Antibody side chains against a DUF1905 domain

A histidine on a β-strand was the only aromatic residue at this site on a bacterial DUF1905 domain-containing protein. Around it lay more strands, loops and a short helix.

Target sequence: MEWTWVGEIVEWRGPSPHHFVMTPDFVSLALREISPALTYGWGAIPVEVVLGATTFTTSLFPRGHDYAVPLKLAVRSAEGVSLGDRVHIAIRVRT

Starting antibody Fv: VH: QVQLQESGPGLVAPSQSLSITCTVSGFSLTKNGVNWVRQPPGKGLEWLGMIKADGSTKYNSALKSRLSISKDNSKSQVFLKMNSLHTDDTARYYCARFGIDGADYWGQGTTVTVSS VL: DIVLTQSPASLSASVGETVTITCRASGNIFSRLAWYQQKQGKSPQLLVYYASNLFDGVPSRFSGSGSGTQYSLKINSLQPDDFGSYYCQHLVDGLTFGGGTKLEIK

All structures and binding outcomes here came from a model, and none was measured. Numbering is sequential along each chain, rather than by an antibody convention. Each mutant was built on, and compared with, the incumbent, meaning the best design so far.

In the starting model, that histidine, target H88, lay against heavy-chain I100 and light-chain Y50. Heavy-chain CDR-H2 reached target A53 and the helix at S77 and A78, while light-chain CDR-L1 lay across target E2, V50, A90 and R92.

1. Heavy-chain D54N gave a mutant with much lower predicted affinity than the incumbent. The CDR-H2 aspartate had rested against target S77 and A78 and hydrogen-bonded to the A78 backbone. Asparagine keeps the shape but drops the charge. The model could not place this mutant reliably, leaving no new contacts to explain the loss.

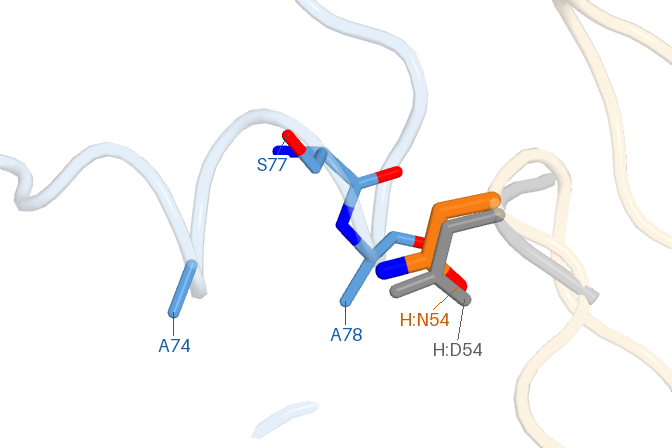
Heavy-chain D54N overlaid on the earlier pose near target S77 and A78, with the old side chain gray, the new one orange and target residues blue. Here and below, any dashes link polar atoms that lie close in one sampled model; the text follows the consensus of the predictions, so the two can differ.

2. With the binder carrying heavy-chain K52M, predicted affinity rose. The CDR-H2 lysine had touched target A53 and A78, hydrogen-bonding to T54 and the A53 backbone. Methionine gave up the bonds but stayed against both alanines, which plausibly suited an uncharged, greasy side chain better. Heavy-chain K58 also settled against target A53, while light-chain Y50 lost its bond to the target H88 backbone. The swap was kept.

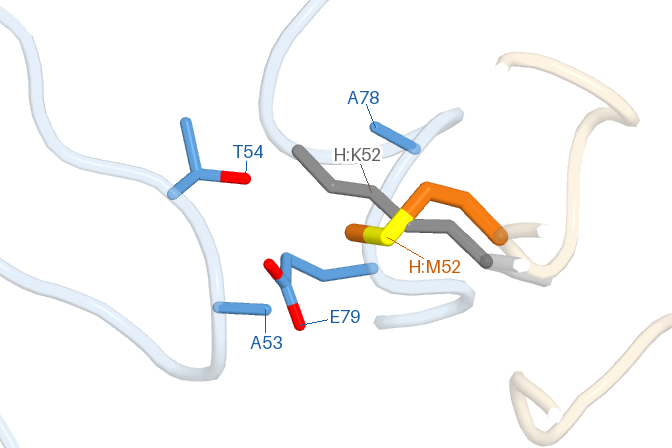
Heavy-chain K52M with target A53, T54, A78 and E79.

3. The computed verdict on light-chain R32K was no real difference in affinity. Both residues leaned on target V50 from CDR-L1, and the hydrogen bond moved from the backbone of target G52 to that of H88. One long, positive side chain apparently served as well as another, and the incumbent stayed.

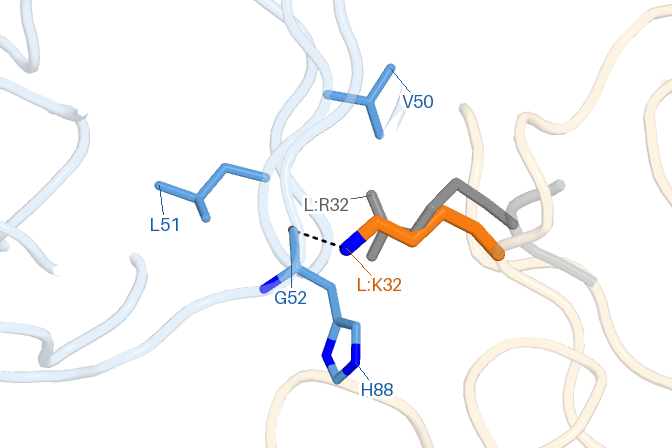
Light-chain R32K with target V50, G52 and H88.

4. Once heavy-chain D54N and light-chain N28R were in the sequence, predicted affinity was higher. In CDR-L1, R28 turned a hydrogen bond with target E2 into a salt bridge and lay against target R92, despite their like charges. Heavy-chain N54 remained beside target S77 and A78, now bonding to S77 through both side chain and backbone. Heavy-chain K58 lost its bond to the target A53 backbone. D54N alone had fared badly in the starting design, so context seemed to matter, but neither swap could be credited separately. Both were carried forward.

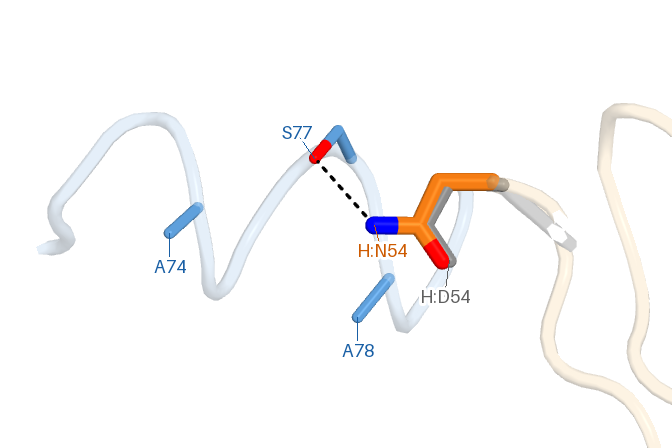
Heavy-chain D54N with target A74, S77 and A78.

5. For light-chain R28K with light-chain V92W, the model expected binding to fall. The shorter lysine lost the salt bridge to target E2 and only grazed R92. In CDR-L3, tryptophan replaced a marginal valine, covering target E48 and V50 and making a backbone hydrogen bond to T55. Heavy-chain K58 regained its bond, but light-chain F30 lost touch with target V50. The lost bridge or crowding by tryptophan could have been responsible, and the pair was dropped.

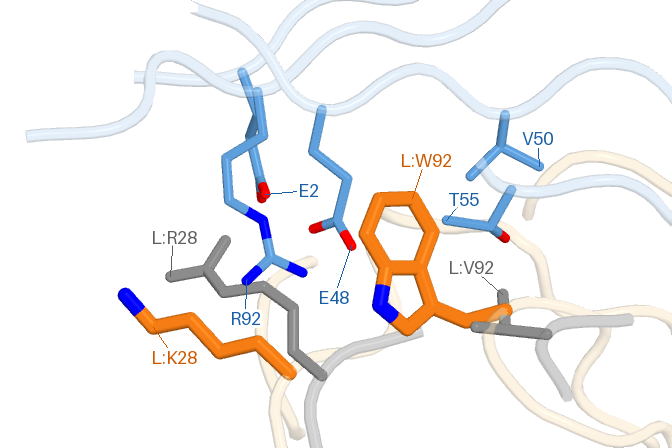
Light-chain V92W and R28K with target E2, E48, V50, T55 and R92.

6. The mutant combining heavy-chain M52N and D101V had far lower predicted affinity. M52 had covered target A53 and A78, whereas D101 in CDR-H3 had only brushed target H88. A short, polar asparagine might have suited the alanines poorly, but with paired swaps and no dependable model of the complex, that remained a guess.

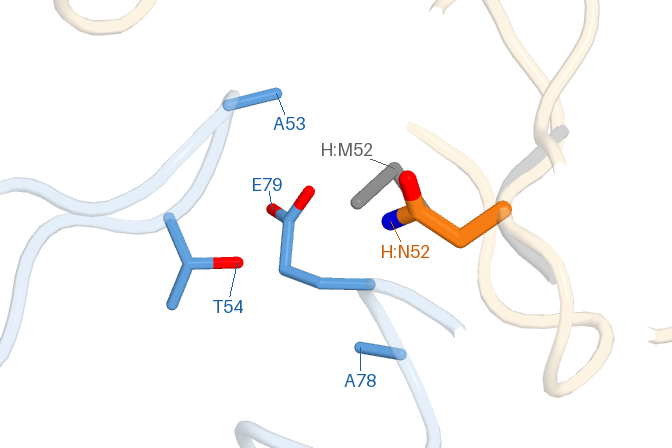
Heavy-chain M52N overlaid on the earlier pose near target A53, T54, A78 and E79.

7. When the binder carried light-chain F30L, predicted affinity held steady. This CDR-L1 leucine kept phenylalanine's contacts with target V50, A90 and R92, exchanging E48 for E2, and light-chain R28 also drew against E2. The patch appeared to accept a nonpolar side chain with or without a ring. The incumbent retained F30.

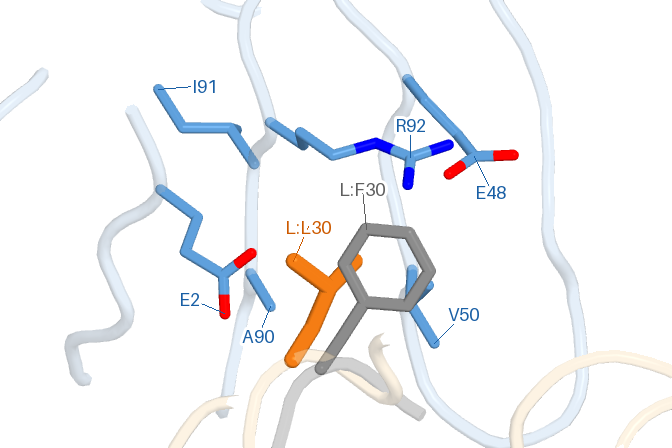
Light-chain F30L with target E2, E48, V50, A90 and R92.

8. The model's reading of heavy-chain A103T was a gain in affinity. Neither residue at this CDR-H3 position made lasting contact with the target. Elsewhere, heavy-chain M52 reached target E79 and light-chain Y50 left target T4. Threonine may have adjusted the loop, though the contacts did not explain the gain. This mutant became the incumbent.

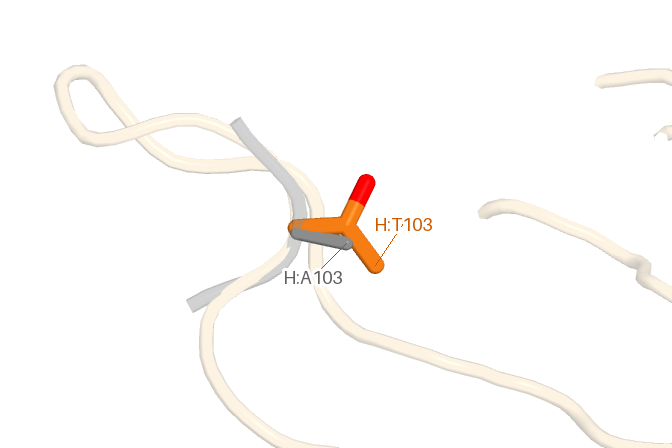
Heavy-chain A103T, with no target residue close enough to draw.

9. With heavy-chain K31P and light-chain Y50F in place, predicted affinity was lower. In this incumbent, CDR-H1 K31 only skimmed target E79, G80 and S82, and proline skimmed E79 and G80. In CDR-L2, phenylalanine lay against target H88 just as tyrosine had. The contacts changed too little to explain the decline, which might have reflected a stiffer backbone, or the missing charge or hydroxyl. Neither swap was kept.

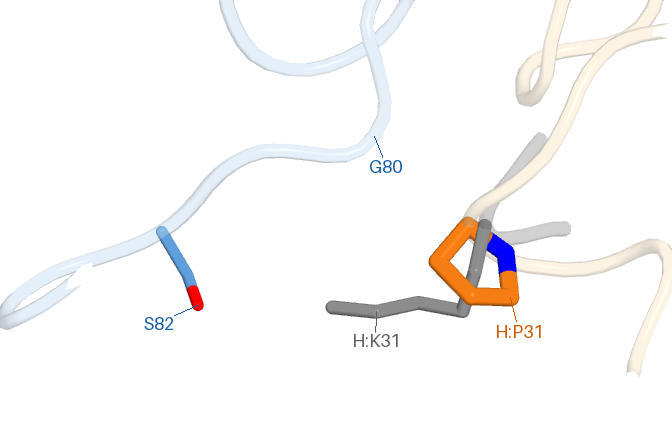
Heavy-chain K31P with target G80 and S82.

10. For light-chain L91F, the model expected binding to hold. Leucine and phenylalanine both sat at the fringe of target G52 and A53, so the extra bulk in CDR-L3 found no new surface. The incumbent was unchanged.

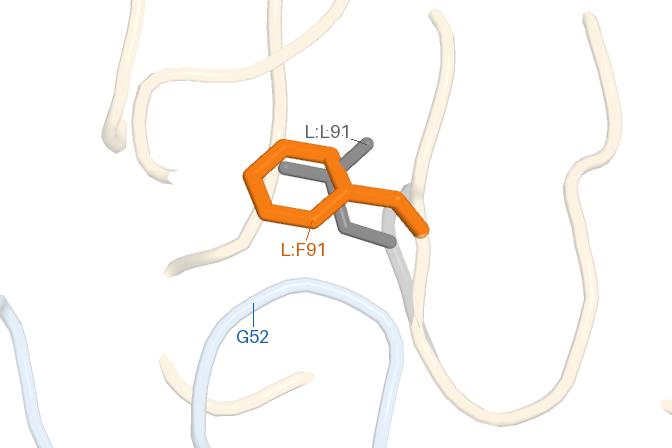
Light-chain L91F with target G52.

11. The light-chain F30R mutant had lower predicted affinity than the incumbent. Arginine formed a salt bridge with target E48 and still touched E2 and R92, but it abandoned V50 and A90 and brought positive charge close to R92. Given that leucine had been tolerated, nonpolar cover seemed more valuable here than an added salt bridge.

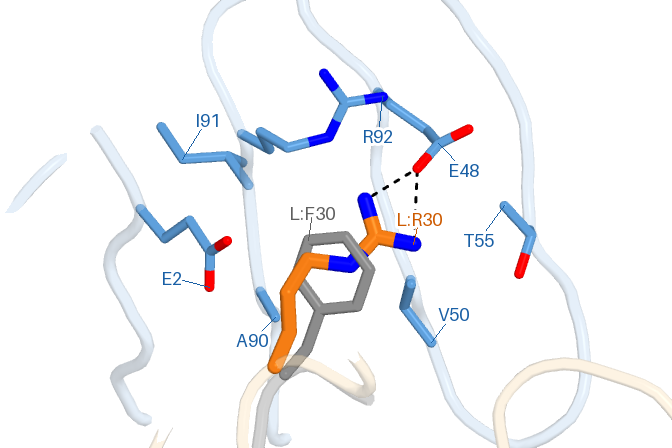
Light-chain F30R with target E2, E48, V50, A90 and R92.

12. With the binder carrying heavy-chain K58F and light-chain R32T, predicted affinity fell sharply. K58 had rested on target A53 from CDR-H2. R32 had touched target V50 and hydrogen-bonded to T4 and the H88 backbone. Both long, charged side chains went at once, and no trustworthy binding arrangement emerged, so the loss could not be assigned to either.

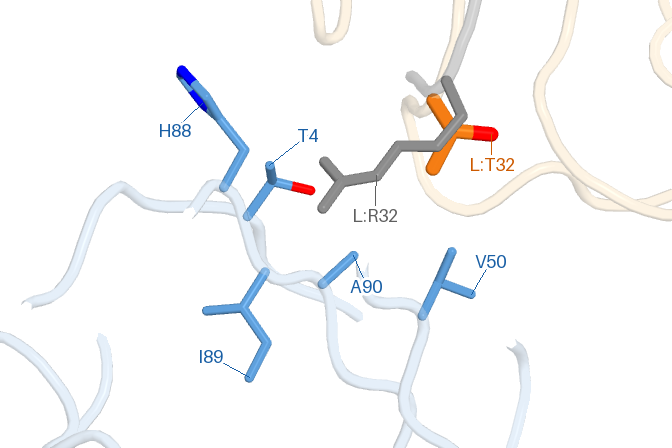
Light-chain R32T with target T4, V50, H88 and A90.

13. The computed verdict on heavy-chain G102V was a loss in affinity. Neither residue held a steady target contact, although heavy-chain I100 newly reached target V81. Glycine permits backbone angles that branched valine resists, so the cost may have lain in the shape of CDR-H3. Glycine stayed.

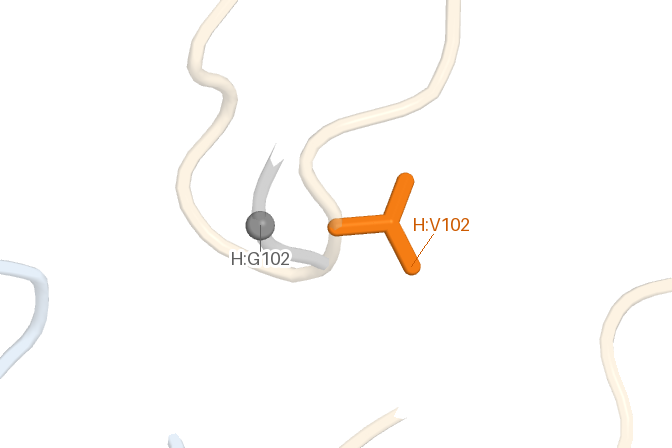
Heavy-chain G102V, with no target residue within drawing range.

14. Once heavy-chain F98P was in the sequence, predicted affinity was lower. The CDR-H3 ring had lain over target G52 and A53, where tiny residues let a flat side chain approach the backbone. Proline made no lasting contact. Heavy-chain M52 also lost target E79 and heavy-chain K58 lost target A53, suggesting that F98 had helped seat its neighbours. The swap was discarded.

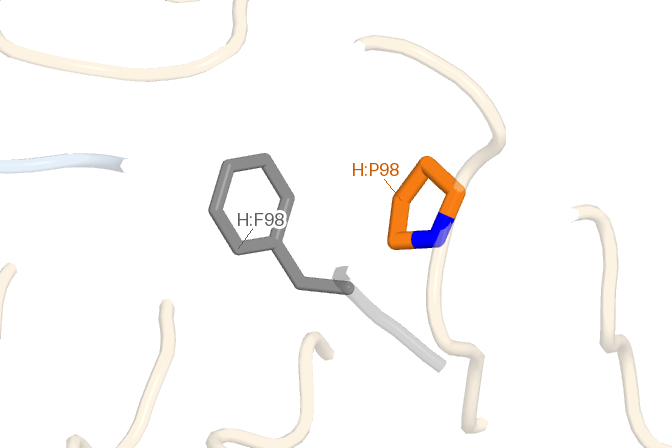
Heavy-chain F98P, with the old binder overlaid on the new pose and no target residue near enough to draw.

15. For light-chain F30L with light-chain R32T, the model expected binding to rise. L30 kept target A90 and R92 and traded E2 and V50 for E48 and I91. T32 shed arginine's hydrogen bonds but stayed against target V50. Light-chain Y49, a framework residue, now met target H88, light-chain Y50 regained T4, and heavy-chain K31 formed a salt bridge with target D85, although heavy-chain M52 left E79. The smaller side chains may have let the antibody resettle. F30L had earlier been neutral and R32T was never tried alone, so the credit belonged to the pair, and both were kept.

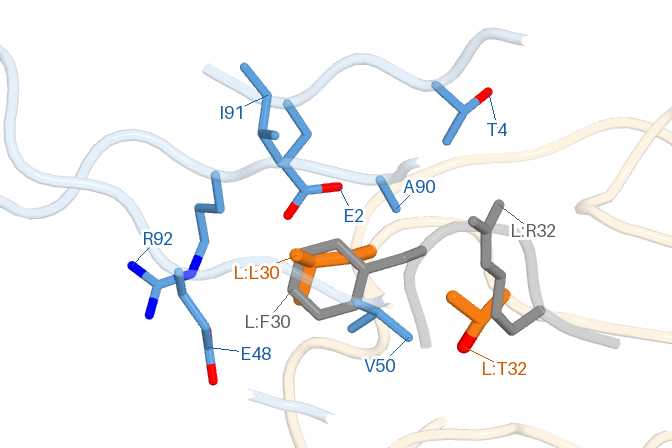
Light-chain F30L and R32T with target T4, E48, V50, A90, I91 and R92.

16. The heavy-chain K31N mutant had much lower predicted affinity. In this incumbent, the lysine bridged to target D85 and hydrogen-bonded to the G80 backbone. Shorter, neutral asparagine could not supply that salt bridge, a plausible cause, though its complex was too uncertain to inspect. K31 was retained.

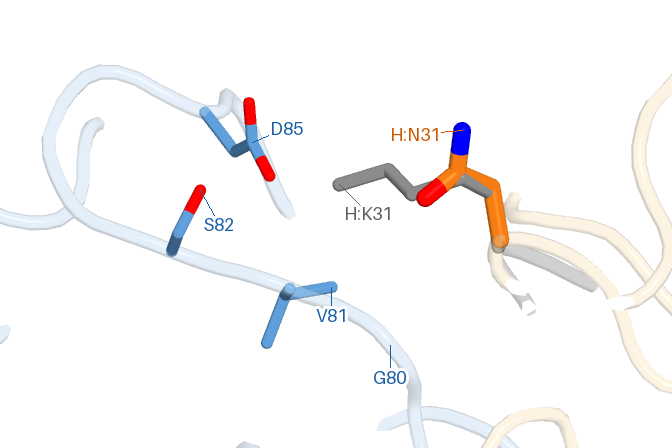
Heavy-chain K31N overlaid on the earlier pose near target G80, S82 and D85.

The best design was mutant 15, carrying heavy-chain K52M, D54N and A103T with light-chain N28R, F30L and R32T. Its interface was modelled with confidence, and its predicted affinity was far above that of the start.

Final sequence: VH: QVQLQESGPGLVAPSQSLSITCTVSGFSLTKNGVNWVRQPPGKGLEWLGMIMANGSTKYNSALKSRLSISKDNSKSQVFLKMNSLHTDDTARYYCARFGIDGTDYWGQGTTVTVSS VL: DIVLTQSPASLSASVGETVTITCRASGRILSTLAWYQQKQGKSPQLLVYYASNLFDGVPSRFSGSGSGTQYSLKINSLQPDDFGSYYCQHLVDGLTFGGGTKLEIK

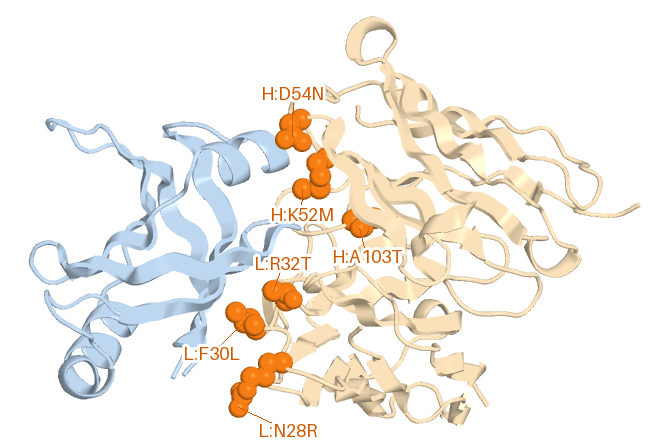
The final complex, with the target pale blue, the binder pale orange and the side chains that differ from the start as orange spheres.

The predictions favored nonpolar cover over the target's small residues: heavy-chain M52 across A53 and A78, heavy-chain F98 over G52 and A53, and light-chain leucine or phenylalanine at position 30 against A90 and R92. They also favored long, positive side chains beside target acids, with heavy-chain K31 at D85 and, on less direct evidence, light-chain R28 at E2. Light-chain Y49 and Y50 lay against target H88. Heavy-chain N54 at target S77 and light-chain T32 at target V50 were favored only alongside other swaps.

The predictions argued against arginine at light-chain 30, asparagine at heavy-chain 31 and proline at heavy-chain 98. Even away from the target, they preferred glycine to valine at heavy-chain 102 and threonine to alanine at heavy-chain 103.